# Sequence changes in a nanobody designed against a DUF2188 domain-containing protein

The target was a bacterial DUF2188 domain-containing protein.

Target sequence: MSTNKHYFVEKNEGGKFAVRAQGSHHASSLHATQEEAIAEAKRLNPADHPNVERVRNVGAGPDKWRAA

Starting nanobody (VHH), numbered sequentially along the chain: EVQLLESGGGEVQPGGSLRLSCAASGFTFSNYIMSWYRQAPGKQREWVSTILKGGSTYYAESVKGRFTISRDNAKNTLYLQMSSLRAEDTAVYYCAAVDNARPTIHLEDESSYDYWGQGTLVTVKP

Computed backbone of the complex, before any changes:
């Protein structure tokens, strides 16, 4: 089922990739890989590009997000 | 054998508080994502709250600010502290568990969960 919401994909402390609607403080789903989480976010709103937390060896900063 | 056993339900006046417990056995509790669901008379079972393996907590909008989910991994026990209870909170409350290792988990989808308790009844009197 698609929605009109904007989604975020972020890695959680349990090692999974969370799909979260903008304005929500909780994830709707958790996925083993970032690719799977991005696919779910795009399934939920196919006309939109989810914001995806950058996965890298160093800590977070202003460049934490990218559009997918 | 996996068991999830809820307790702590009962009757309470509006504005009152209750603490629910869910005693878990038969699996490595600390590796599991734990949730509370509830089913009011005549309604479908609905998601209430989730606590992740790493301790982050999520809440349905209808209970945010009033309910607190917590876990004690040393005691293999999940808790739900309920405050400011209202008539609409009357329901059978269920705990549910899913292995964090599952590739995909939809927290508000009952089919994502591996194990379920039998429920404990909470009645908020008029």
């Amino acid at each position: 089922m698609s929605t009109n919401k904007h989604y975020f994909v972020e890695k959680n402390e349990g090692g999974k990739f969370a799909v979260r609607a903008q304005g929500s403080h909780h994830a709707s789903s958790l996925h083993a890989t970032q690719e799977e989480a991005i696919a779910e976010a795009k399934r939920l709103n196919p006309a939109d590009h989810p914001n995806v937390e950058r996965v890298r060896n160093v800590g977070a900063g202003p460049d934490k997000w990218r559009a997918a | 054998e996996v068991q999830l056993l809820e307790s702590g339900g009962g009757e309470v006046q509006p504005g009152g508080s209750l603490r629910l417990s869910c005693a878990a056995s038969g699996f490595t509790f600390s590796n599991y994502i734990m949730s509370w669901y509830r089913q009011a008379p005549g309604k479908q079972r609905e998601w209430v709250s989730t606590i992740l393996k790493g301790g982050s907590t999520y809440y349905a909008e209808s209970v945010k600010g009033r309910f607190t989910i917590s876990r004690d991994n040393a005691k293999n026990t999940l808790y739900l502290q309920m405050s400011s209870l209202r008539a609409e909170d009357t329901a059978v409350y269920y705990c549910a568990a899913v292995d964090n290792a599952r590739p995909t988990i939809h927290l508000e989808d009952e089919s994502s969960y591996d194990y379920w308790g039998q429920g404990t009844l909470v009645t908020v009197k008029p």

All structures and binding effects described here were predicted by computation, and none was measured.

## Variant 1: Y58T, I105S, L107V

Once Y58T, I105S and L107V were in the binder, predicted affinity was lower. In the parent sequence, CDR2 Tyr58 lay against target His26 and Ala27, while CDR3 Ile105 and Leu107 paired backbones with target Leu30 and Ser28. The variant could not be placed reliably on the target, so its contacts were unknown, and the starting design remained the parent sequence.

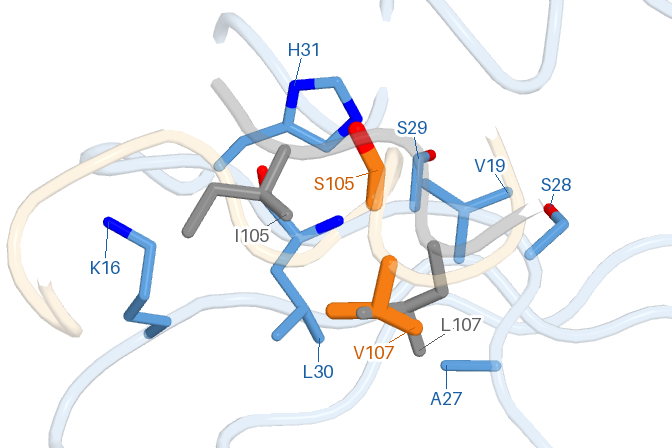
I105S and L107V overlaid on the parent pose near target Lys16, Ala27, Ser28 and Leu30, with old side chains gray, new ones orange and target residues blue. Each close-up shows one of several predicted models, with close polar atoms joined by dashes; some don't hold up in repeat predictions, and the text doesn't count them.

## Variant 2: G54H, A101W

Against the target, the G54H/A101W form was predicted to perform worse than the parent sequence. Binder Gly54 (CDR2) and Ala101 (CDR3) had only grazed target Glu13 and Lys16, respectively. Bulky rings may not have fitted there, although no dependable complex was available to show a clash.

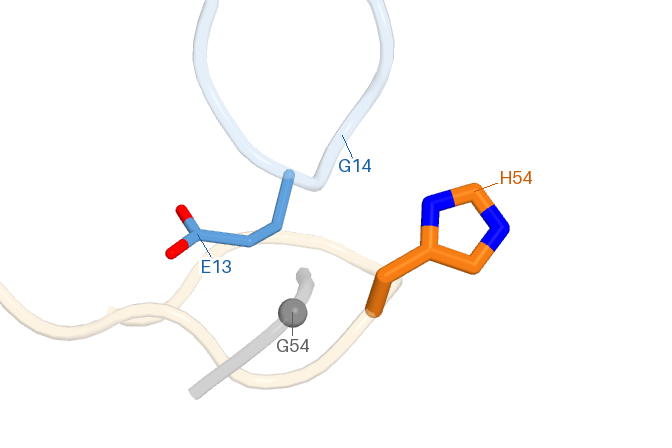
G54H beside target Glu13 and Gly14.

## Variant 3: N100D, H106F, E108D

N100D, H106F and E108D together were expected to weaken binding. In the parent CDR3, Asn100 hydrogen-bonded to the target Gly14 backbone, His106 rested on target Ser29 and Glu40, and Glu108 hydrogen-bonded to target His26. The changes removed hydrogen-bond donors and shortened an acidic side chain, but the resulting geometry was uncertain.

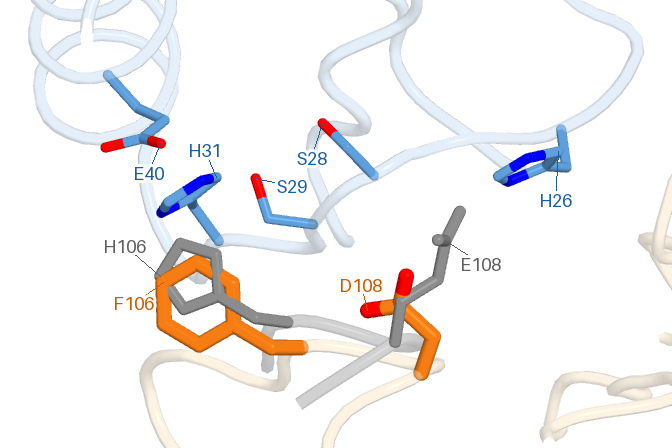
H106F and E108D with target His26, Ser29 and Glu40.

## Variant 4: L52V, Y58W, I105R

The L52V/Y58W/I105R variant was modelled as binding less tightly than the parent sequence. Binder Leu52 had been marginal to the interface, whereas Tyr58 met target His26 and Ala27, and Ile105 leaned on target Lys16. Arginine near that lysine could have caused charge repulsion, but without a credible pose this remained conjecture.

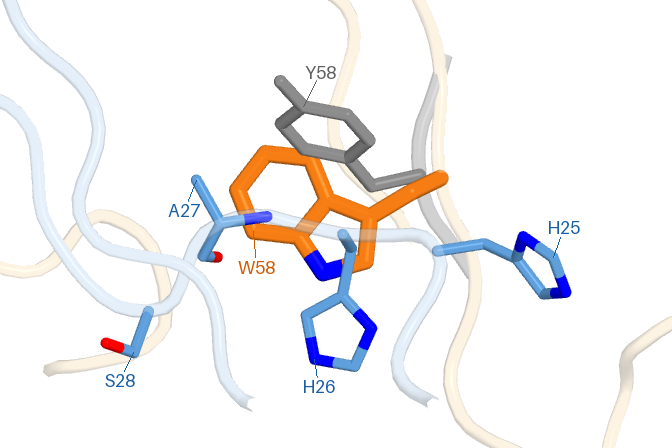
Y58W overlaid on the parent pose near target His26 and Ala27.

## Variant 5: Y59N, I105V

With Y59N and I105V in place, predicted affinity was essentially unchanged. Binder position 59, in CDR2, only brushed target His26 with either residue. Binder Val105 kept the backbone bond to target Leu30 but lost the packing on target Lys16, while binder Leu107 gained contact with that same Leu30. A smaller branched hydrophobic residue thus seemed tolerable at 105. The parent sequence was retained.

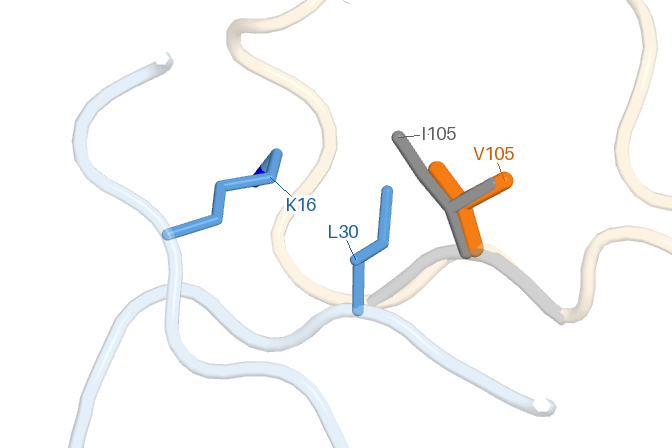
I105V with target Lys16 and Leu30.

## Variant 6: N100G, I105N, L107G

The N100G/I105N/L107G form fared worse than the parent sequence in the predictions. The original CDR3 side chains had packed against target Lys16 and Ala27. No reliable arrangement emerged for the variant, in which the glycines may have both removed packing surface and loosened the loop.

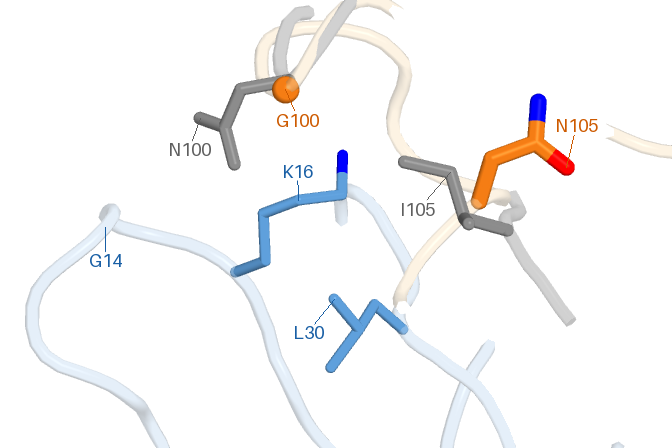
I105N and N100G overlaid on the parent pose near target Gly14, Lys16 and Leu30.

## Variant 7: T104S, L107D

T104S with L107D was expected to reduce binding. Binder Thr104 had packed against and hydrogen-bonded to target His31, and binder Leu107 had covered target Ala27. A carboxylate would plausibly suit that nonpolar contact poorly, and serine lacks the threonine methyl group, but the new contacts could not be established.

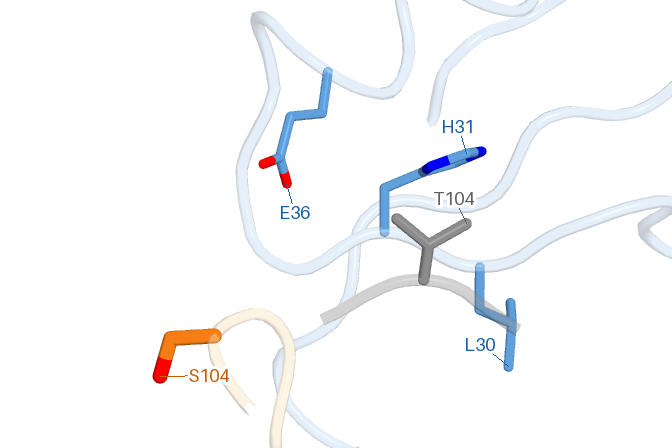
T104S overlaid on the parent pose near target Leu30, His31 and Glu36.

## Variant 8: P103R, H106Y

The P103R/H106Y variant was predicted to bind more tightly than the parent sequence. In CDR3, Pro103 had offered only a backbone hydrogen bond to target Ala32. Arg103 kept it, packed against target Ala32 and Glu36, and formed a salt bridge with the latter. Binder Tyr106 preserved the histidine's packing on target Ser29 and Glu40 and added a hydrogen bond to that glutamate.

Elsewhere, binder Leu107 gained contact with target Leu30, and binder Thr104 lost its hold on target His31. Better pairing with the acidic target helix probably explained the gain, although neither change was tested alone. This variant became the parent sequence.

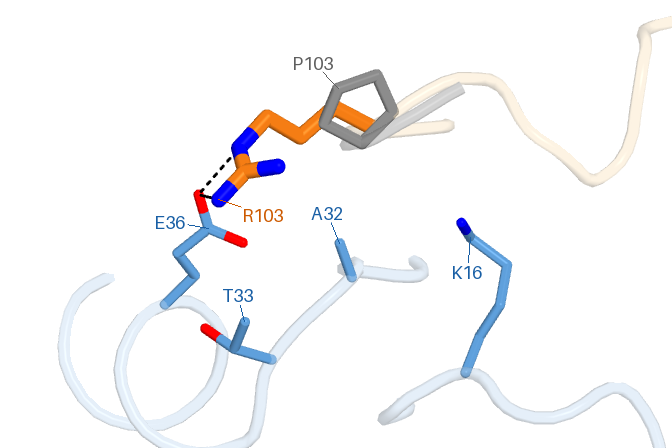
P103R with target Ala32, Thr33 and Glu36.

## Variant 9: S56E, I105M, Y106L

Once S56E, I105M and Y106L were introduced, computed affinity fell. CDR2 Ser56 had hydrogen-bonded to target Glu13, where another glutamate might be repelled. Leucine could not reproduce the tyrosine's hydrogen bond to target Glu40, and methionine altered the side chain lying on target Lys16. The complex was too uncertain to distinguish these possibilities.

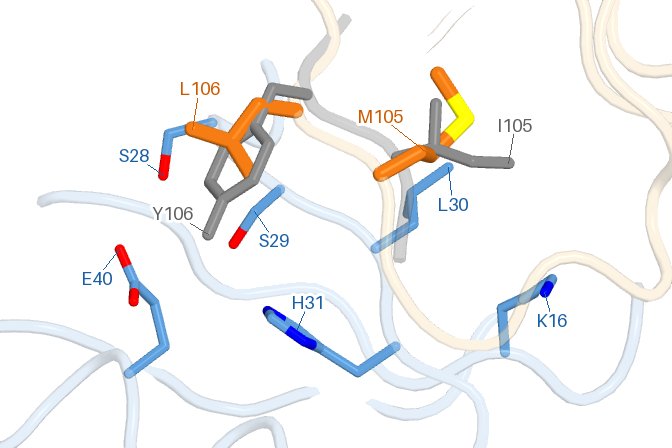
I105M and Y106L with target Lys16, Ser29, Leu30 and Glu40.

## Variant 10: Y58F, Y59D

Against the target, the Y58F/Y59D form was predicted to outperform the parent sequence. Binder Phe58 contacted target His26 and Ala27, whereas Tyr58 in this parent reached only the histidine. Binder Asp59, like the tyrosine before it, scarcely met target His26.

Binder Gly55 gained a backbone hydrogen bond to target Glu13 and binder Thr104 re-engaged target His31, while binder Arg103 and Ile105 lost packing on target Glu36 and Lys16, respectively. These scattered shifts did not clearly explain the improvement. Both changes were carried forward.

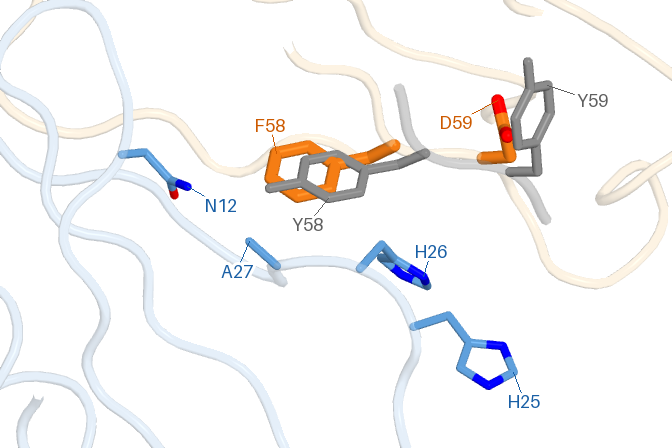
Y58F and Y59D with target His25, His26 and Ala27.

## Variant 11: R103P, Y106F

R103P and Y106F were expected to weaken binding greatly. Binder Pro103 retained the backbone bond to target Ala32 but lost the packing there and the salt bridge to target Glu36. Binder Phe106, lacking the hydroxyl, still touched target Ser29 but no longer engaged target Glu40. This supported the inference that polar contacts with the helix mattered, and the parent sequence was kept.

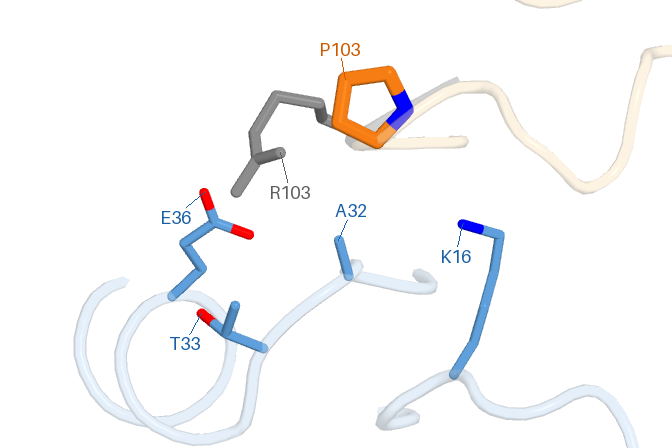
R103P with target Ala32, Thr33 and Glu36.

## Variant 12: L52I, F58Y, L107V

The L52I/F58Y/L107V variant was modelled as binding more tightly than the parent sequence. Each new binder residue kept its predecessor's partners: Ile52 met target Asn12, Tyr58 met target His26 and Ala27, and Val107 met target Ser28 and Leu30.

The differences lay nearby. Binder Lys53 gained a backbone bond to target Gly14, binder Asn100 gained packing on target Lys16, and binder Arg103 shifted its packing from target Ala32 to Glu36. The β-branched residues may have settled the loops more favorably, but no single change could be credited. This variant became the parent sequence, showing that L107V, also present in variant 1, was acceptable in another context.

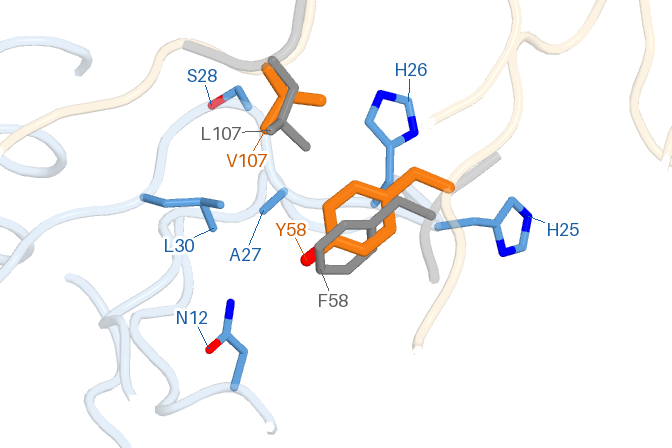
F58Y and L107V with target His26, Ala27, Ser28 and Leu30.

## Variant 13: T104L, E108N

With T104L and E108N in the sequence, predicted affinity was far lower. Binder Thr104 and Glu108 had hydrogen-bonded to target His31 and His26, respectively. Leucine has no hydroxyl, and asparagine is shorter than glutamate and uncharged, so both histidine contacts may have suffered. No trustworthy pose was obtained to confirm this.

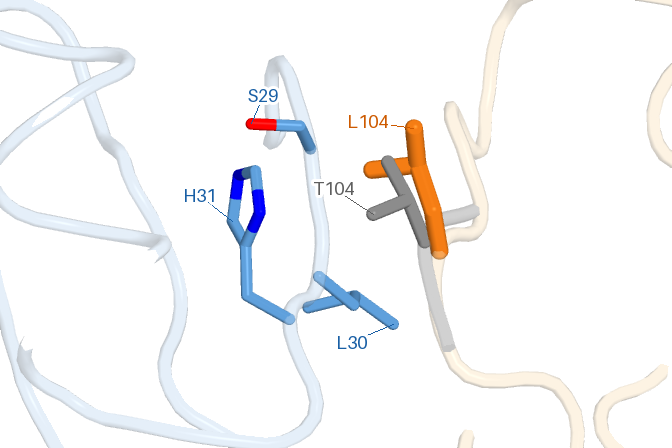
T104L with target Ser29, Leu30 and His31.

## Variant 14: I52L, Y58L, R102L

The I52L/Y58L/R102L form performed far worse than the parent sequence in the predictions. Its binding mode was unresolved. Loss of the aromatic ring against target His26 was one plausible cause. Binder Arg102 had bonded to target Lys16 through its backbone, and both leucine and isoleucine at 52 had previously packed on target Asn12, so the contacts said little about those changes.

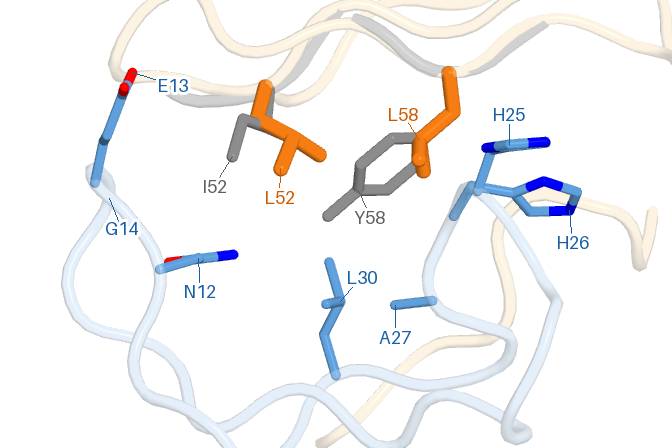
Y58L and I52L overlaid on the parent pose near target Asn12, His26 and Ala27.

## Variant 15: S56Y, R102W

S56Y with R102W was expected to impair binding severely. Binder Ser56 had engaged target Glu13 through both backbone and side chain, and the backbone of binder Arg102 had held target Lys16. Large aromatic residues might have disturbed these close polar contacts, although the variant's placement remained undetermined.

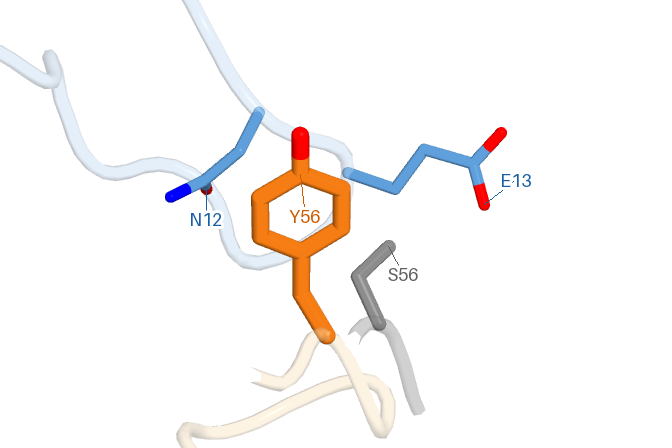
S56Y beside target Asn12 and Glu13.

## Variant 16: N100Y, I105S

The N100Y/I105S variant was predicted to bind much less tightly than the parent sequence. Binder Asn100 had bridged target Gly14 and Lys16, a site that tyrosine may have crowded. Serine at 105 removed hydrophobic bulk from the segment paired with target Leu30. Neither explanation could be checked, as no convincing complex resulted.

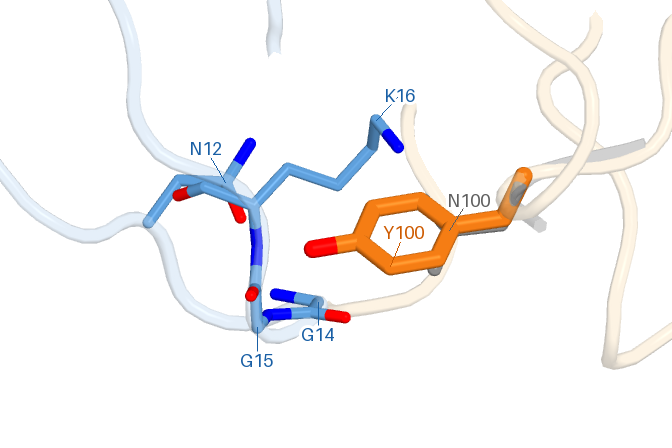
N100Y overlaid on the parent pose near target Gly14, Gly15 and Lys16.

## Variant 17: Y58L, N100M

Once Y58L and N100M were present, computed affinity dropped sharply. Binder Leu58 reached target Ala27 but not His26. Binder Met100 packed on target Gly14 and Lys16 and kept its backbone bond to the lysine, but lost the amide's hydrogen bond to the glycine.

Binder Lys53 also let go of target Gly14, and binder Ile105 of target Lys16, although binder Arg103 regained packing on target Ala32. Aliphatic contact thus appeared a poor substitute for the ring at 58, the amide at 100, or both.

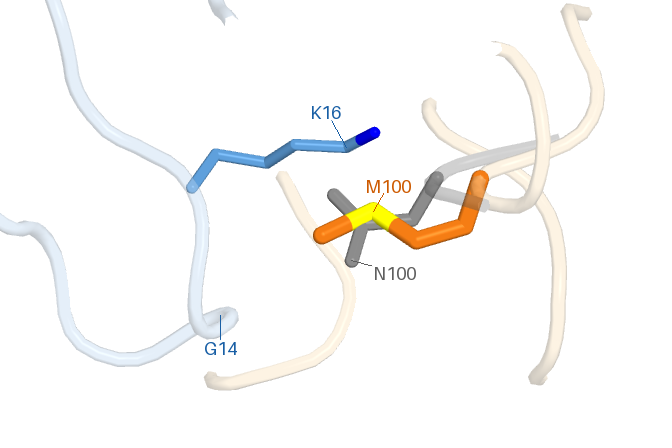
N100M with target Gly14 and Lys16.

## Variant 18: S56E, N100S, R102F

Against the target, the S56E/N100S/R102F form was predicted to do far worse than the parent sequence. As in variant 9, glutamate replaced the serine facing target Glu13, suggesting repulsion. Binder Ser100 may also have been too short to reach target Gly14. With no well-defined pose, the effect of phenylalanine near target Lys16 was unclear.

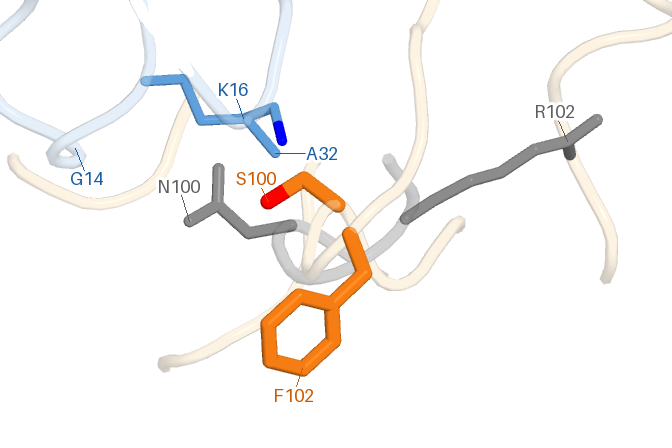
N100S and R102F with target Gly14, Lys16 and Ala32.

## Variant 19: I52L, Y106F

I52L and Y106F were expected to cause a large loss of binding. The variant could not be positioned with confidence. Phenylalanine lacked the hydroxyl with which binder Tyr106 had bonded to target Glu40, echoing variant 11, but altered branching at binder position 52, against target Asn12, could also have contributed.

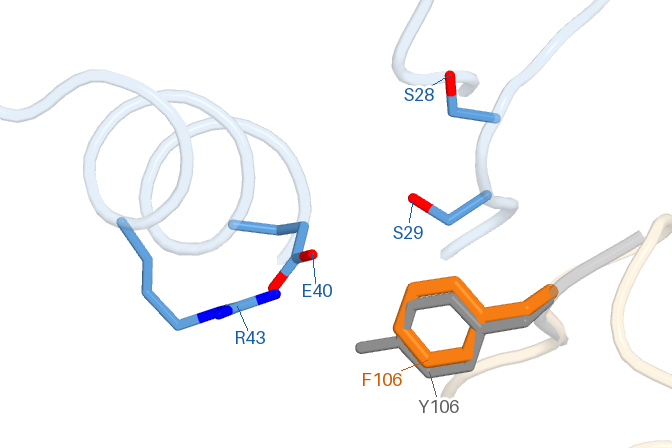
Y106F with target Ser29, Glu40 and Arg43.

## Final design and target preferences

Variant 12 was the best design overall and was predicted to bind far better than the start, with a confidently modelled interface. It carried L52I, Y59D, P103R, H106Y and L107V.

Final sequence: EVQLLESGGGEVQPGGSLRLSCAASGFTFSNYIMSWYRQAPGKQREWVSTIIKGGSTYDAESVKGRFTISRDNAKNTLYLQMSSLRAEDTAVYYCAAVDNARRTIYVEDESSYDYWGQGTLVTVKP

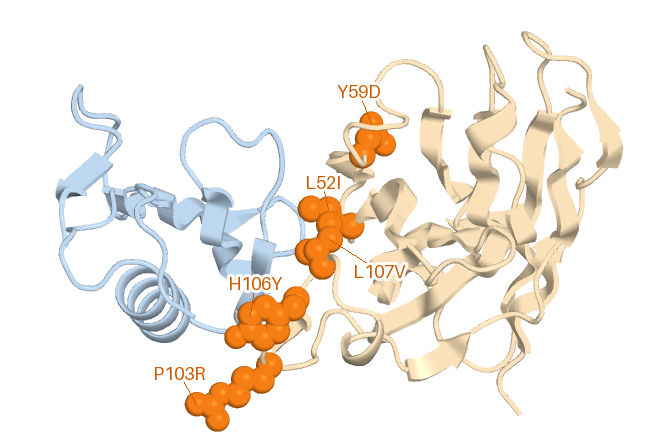
The final complex, with the target pale blue, the binder pale orange and side chains differing from the start as orange spheres.

The predictions favored a CDR3 whose positions 103, 105 and 107 paired backbones with target Ala32, Leu30 and Ser28, with branched hydrophobic side chains at 105 and 107. They also favored binder Arg103 and Tyr106 as cationic and hydrogen-bonding partners for target Glu36 and Glu40. Binder Asn100, Thr104 and Glu108 supplied polar contacts to target Gly14, His31 and His26, respectively.

In CDR2, the preferred pattern was Ile52 against target Asn12, a small hydroxyl residue at 56 beside target Glu13, and tyrosine or phenylalanine at 58 against target His26 and Ala27. Framework Trp47 and Lys64, which were never varied, contacted target His26 and His25.

The predictions disfavored variants with an acidic residue at binder position 56 or 107, a polar residue at 105, a replacement for Asn100, a nonpolar residue at 106, or a bulky ring at 54, 56, 101 or 102. Because every variant combined changes, these preferences remained inferences about individual positions.